Mutating a minibinder against the delta subunit of Streptococcus DNA polymerase III

Target, Streptococcus DNA polymerase III subunit delta (possibly one domain of it): MVNQASFWTLVDESERLLTWLLAKKKESYLQVAKLASLVDDKEKQDQVLRILEVLCGQDLLQARIRQILQDLLEARKMWQANVSFQNAMEYLVLKEI

Starting binder, 84 residues: MKKKTKKKLLKVVVTLFSGDDELWEEMIEELLKVAEKKGENDKPFSRKDFNKIYEKYLKKLAKKVQDEEDKEAIEELIEELRKE

The site is mostly helical. The binder's first helix lays Leu10, Val13 and Val14 across a patch formed by target Phe7, Val11, Gln47, Arg50, Ile51 and Val54, with its lysines reaching target Trp8 and Glu15. On the second helix, Asp21 pairs with target Arg50, Trp24 lies beside it, and Ile28 and Leu32 cover the area around target Leu69. Binder Ala35, Phe45 and Phe50 meet the target stretch from Gly57 to Leu60.

All structures and binding effects here are computed from modelled interfaces, and none is measured. Each mutant is compared with the parent sequence, meaning the best design up to that point.

W24H is a predicted loss for binding. The binder's Trp24 rests against target Arg50, Glu53 and Val54 and hydrogen-bonds to Glu53. Histidine keeps only Arg50, to which it makes a hydrogen bond. Nearby, binder Leu9 picks up target Val54 while Val13 lets go of Arg50. The likely problem is that the smaller ring cannot span the surface an indole covers. The parent sequence stays.

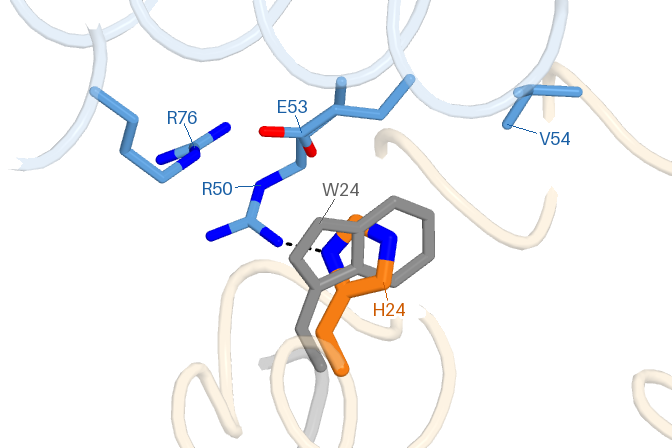
W24H beside target Arg50, Glu53, Val54 and Arg76, with the old side chain gray, the new one orange and target residues blue. Dashes in these pictures mark polar contacts in a single prediction; the text goes by what most predictions agree on, which may be fewer bonds.

For binding to the target, Y54L is predicted to be neutral. The binder's Tyr54, on the third helix, only grazes target Val54, and leucine makes no lasting contact. The first helix trades partners: Val14 gains target Arg50 and Ile51 and the Phe17 backbone hydrogen-bonds to Arg50, while Leu10 loses Ile51 and Val13 loses Arg50 and Val54. These changes may simply cancel, and the tyrosine is kept.

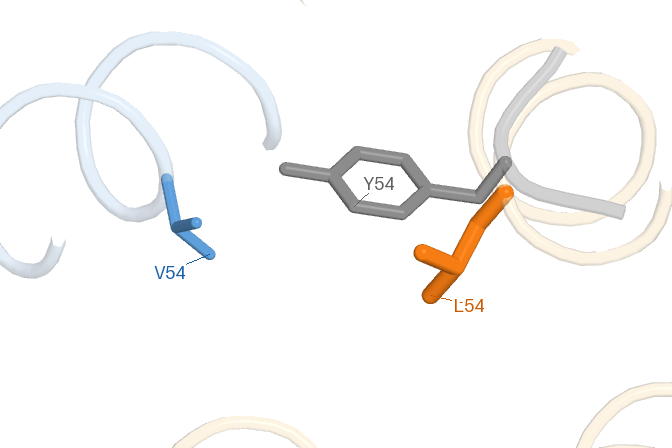
Y54L on the binder, with target Val54.

The binder carrying D21E is expected to bind less well than the parent sequence. Asp21, on the second helix, forms a salt bridge with target Arg50. Glutamate has the same charge but an extra methylene, and it loses that bridge and sits close to target Asp46, another acid. Binder Val13 also slips off Arg50. Reach seems to matter as much as charge here, so the aspartate stays.

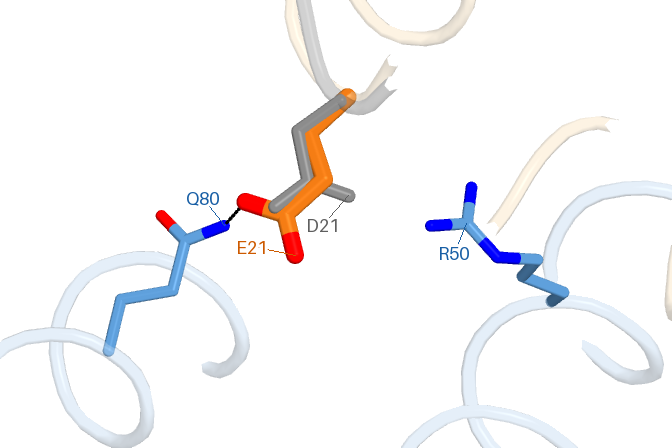
D21E with target Arg50 and Gln80.

S18W comes out as a large loss in predicted binding and is dropped. Ser18 sits in the loop after the binder's first helix, just brushing target Asp46 and Arg50. Tryptophan presses against target Glu43 and Asp46, binder Glu36 gains a hydrogen bond to target Gln70, and Val13 loses Arg50. The added contacts evidently do not pay. A bulky ring may be a poor neighbour for carboxylates that prefer water, or it may strain the loop.

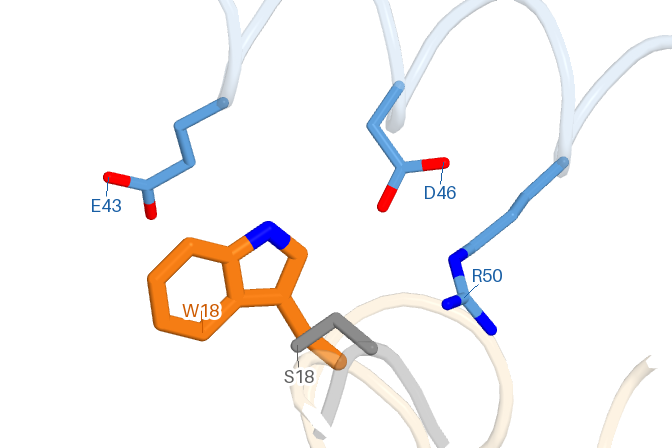
S18W with target Glu43, Asp46 and Arg50.

For modelled binding, L31N is beneficial. Leu31, on the binder's second helix, makes only glancing contact with target Leu60, whereas asparagine settles against both Gly57 and Leu60. Glycine has no side chain, so a compact residue may fit better over the backbone there. The first helix also exchanges contacts just as it does in Y54L, with Val14 and Phe17 engaging target Arg50. Since that mutant is neutral, the local fit is the more plausible source of the gain. L31N joins the parent sequence.

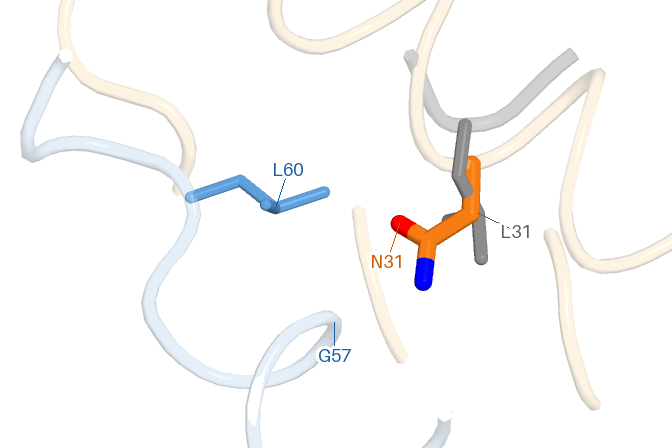
L31N with target Gly57 and Leu60.

The K8R mutant is predicted to match the new parent sequence. Position 8 is on the binder's first helix, but neither lysine nor arginine holds a contact with the target. With the charge preserved and no partner for the guanidinium group, there is little to change, and the mutation is not kept.

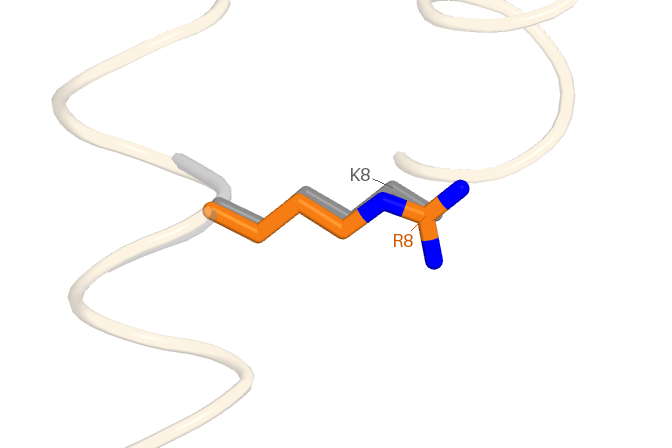
K8R, with no target residue close enough to draw.

G39A is a computed gain for binding. Position 39, late in the binder's second helix, skims target Arg66 whether it is glycine or alanine, so the contacts do not explain the result. Alanine favors helix much more than glycine does, and it may steady the segment that faces this part of the target. The parent sequence now carries L31N+G39A.

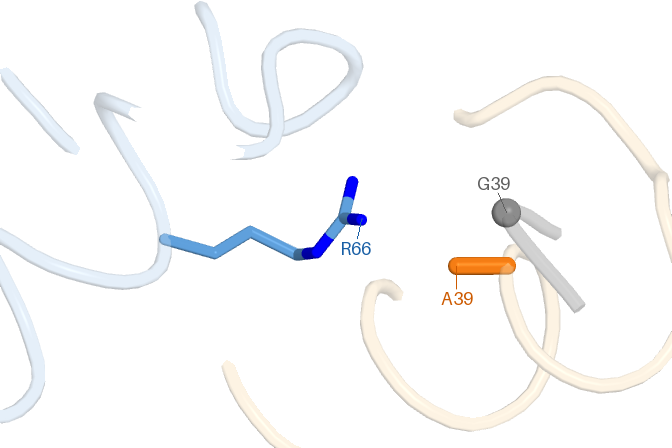
G39A with target Arg66.

As far as predicted binding goes, T15V is neutral. Thr15, on the binder's first helix, leans on target Phe7. Valine has nearly the same shape, with a methyl in place of the hydroxyl, yet it touches the ring only lightly. The extra hydrophobicity apparently buys nothing without a closer fit, so threonine stays.

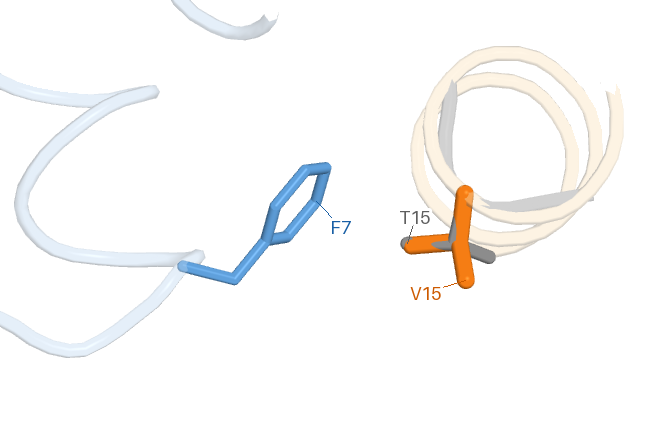
T15V with target Phe7.

With G19M, the binder is expected to do about as well as the parent sequence. Gly19 lies in the loop between the binder's first two helices and has no stable contact with the target. Methionine finds none either, despite its length. The loop seems to tolerate a side chain here, but the mutation is not carried forward.

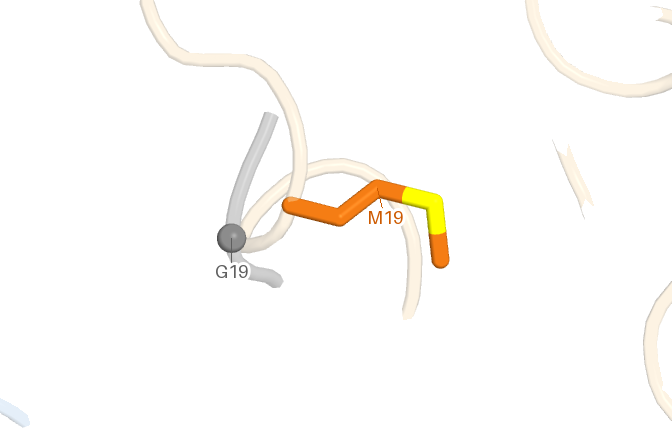
G19M, with no target residue within drawing range.

K8R, now made on the L31N+G39A background, is binding-neutral in the prediction. As before, neither side chain at binder position 8 engages the target, which suggests that G39A opens up no new partner for it. Lys8 remains.

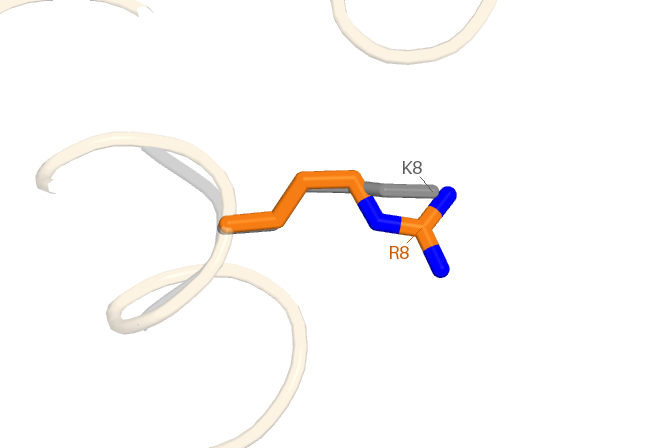
K8R on the L31N+G39A binder, with no target residue near enough to show.

For binding to the target, K6L is modelled as neutral. The binder's Lys6 forms a salt bridge with target Glu15. Leucine gives that up and rests against target Gln58. Exposed salt bridges are often worth little because water competes for both charges, so the new packing may be enough to cover the loss. The lysine is retained.

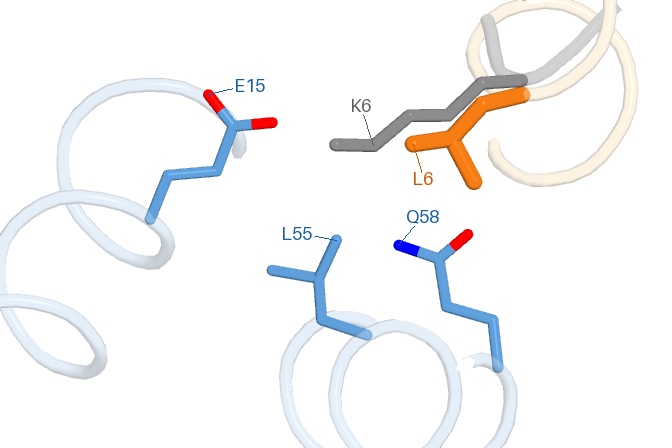
K6L with target Glu15, Leu55 and Gln58.

The binder carrying K11L is predicted to be on a par with the parent sequence. Its Lys11 lies against target Phe7 and Trp8, and leucine keeps both and adds target Gln4. Lysine has a long hydrocarbon stem that can cover aromatic rings, so it probably already does most of what leucine offers. The parent sequence is unchanged.

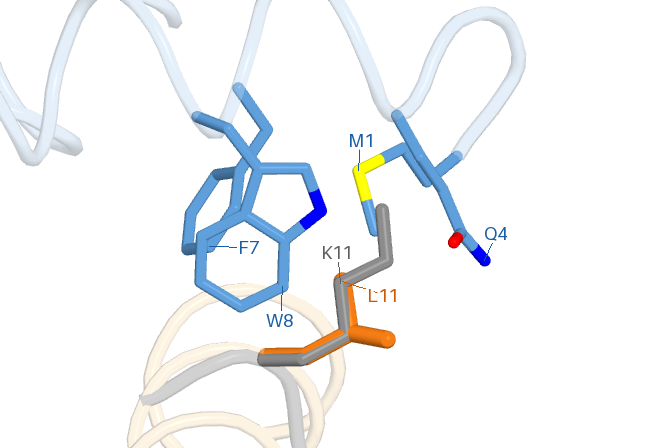
K11L with target Met1, Gln4, Phe7 and Trp8.

L32Q makes no real difference to predicted binding. Leu32, on the binder's second helix, contacts target Arg66, Leu69 and Gln70, while glutamine holds only Leu69. A hydrogen bond from binder Glu36 to target Gln70, present in the current parent sequence, disappears too. The contacts alone would suggest a loss, so this polar edge of the site may contribute little. Leu32 stays.

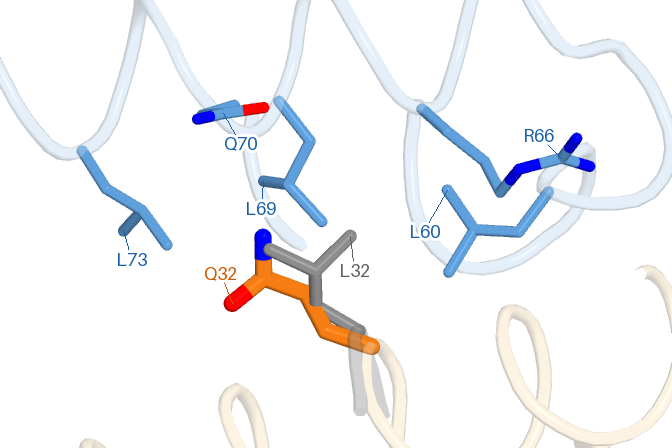
L32Q with target Leu60, Arg66, Leu69, Gln70 and Leu73.

For computed binding, E36Q is neutral. The binder's Glu36 hydrogen-bonds to target Gln70, whereas glutamine only hovers near Arg66 and Gln70. This mutant removes both the bond and the negative charge, which supports the idea that neither matters much at this spot. It is not adopted.

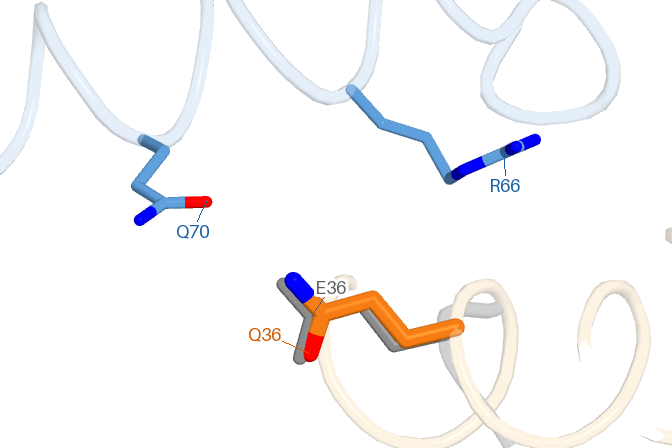
E36Q with target Arg66 and Gln70.

The L10I mutant is expected to bind much like the parent sequence. Binder Leu10 sits among target Phe7, Val11, Ile51 and Val54. Isoleucine, which branches closer to the backbone, keeps Phe7 and Val11 but misses the other two, and binder Lys6 gains contact with target Gln58. The patch seems to accept either aliphatic shape, perhaps helped by that small compensation. Leucine is kept.

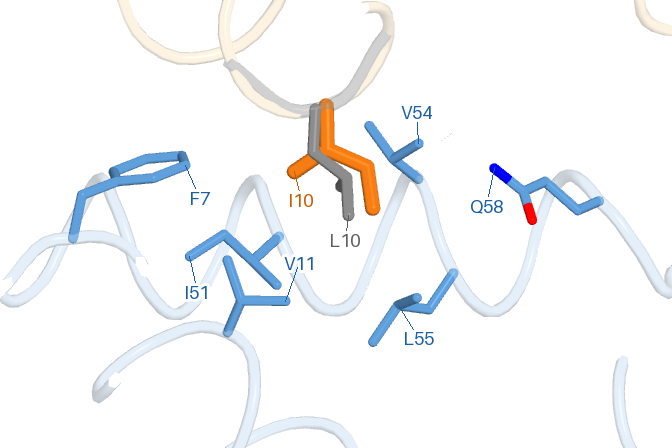
L10I with target Phe7, Val11, Ile51, Val54, Leu55 and Gln58.

Y54F is a large predicted loss for binding. In this parent sequence the binder's Tyr54 rests against target Val54, and phenylalanine loses that contact. The first helix rearranges as well: Lys11 leaves target Trp8, Val14 leaves Arg50 and Ile51, and Val13 takes up Arg50 and Val54. It is tempting to call the hydroxyl essential, but Y54L also lacks it and is neutral on the starting background. Position 54 may help seat the first helix in a way that depends on side-chain shape or on the other mutations, though the contacts do not settle the cause. Tyrosine stays.

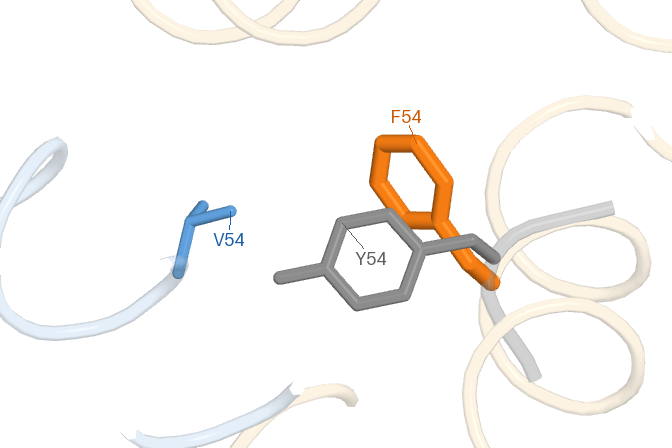
Y54F on the binder, with target Val54.

For binding to the target, M1L is predicted to be neutral. Methionine and leucine both just brush target Gln58 from the binder's N-terminus. Chain ends tend to be mobile, which may be why exchanging one hydrophobic residue for another has little effect. The mutation is not kept.

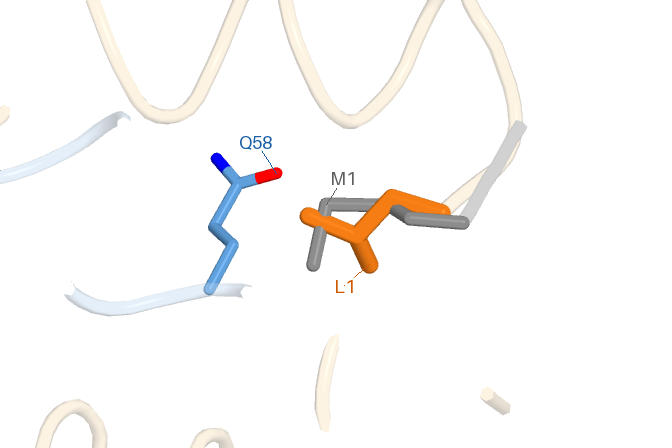
M1L with target Gln58.

The best design overall is L31N+G39A. It is predicted to bind far better than the starting binder, and its interface is modelled with confidence.

Final binder: MKKKTKKKLLKVVVTLFSGDDELWEEMIEENLKVAEKKAENDKPFSRKDFNKIYEKYLKKLAKKVQDEEDKEAIEELIEELRKE

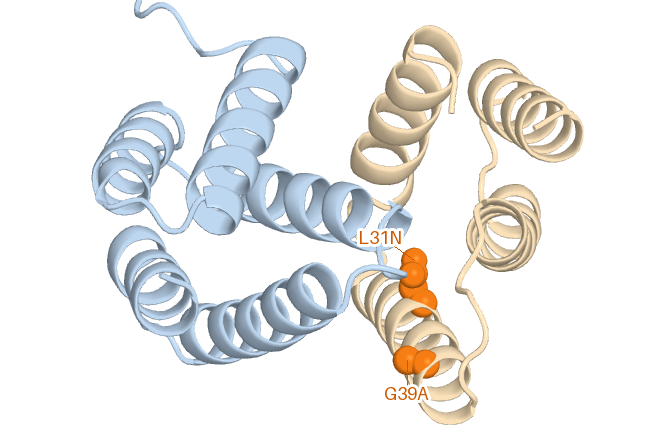
The whole final complex, with the target pale blue, the binder pale orange and the side chains that differ from the start as orange spheres.

So what does this target want? The predictions favor keeping the arrangement around target Arg50. Binder Asp21 supplies the salt bridge, even with target Asp46 close by, and Trp24 covers Arg50 and Val54 while hydrogen-bonding to Glu53. Val14 and the Phe17 backbone also engage that arginine. A short acid at 21 and a large aromatic at 24 are preferred over glutamate and histidine.

On one side, target Phe7, Trp8 and Val11 take hydrocarbon from the first helix, with leucine or isoleucine at binder position 10 and lysine or leucine at 11. On the other, binder Ile28, Ala35, Phe45 and Phe50 cover target Leu69, Leu73, Leu60 and Gly57, though none of these binder residues is tested by mutation. The predicted gains come from a compact asparagine at 31, over target Gly57, and a helix-friendly alanine at 39.

Binder positions 1, 6, 8, 15, 19, 32 and 36 tolerate the substitutions tried, so the peripheral salt bridge to target Glu15 and the hydrogen bond to Gln70 each look optional. The predictions argue most strongly against tryptophan at binder position 18, beside target Glu43 and Asp46, and against phenylalanine in place of the binder's Tyr54.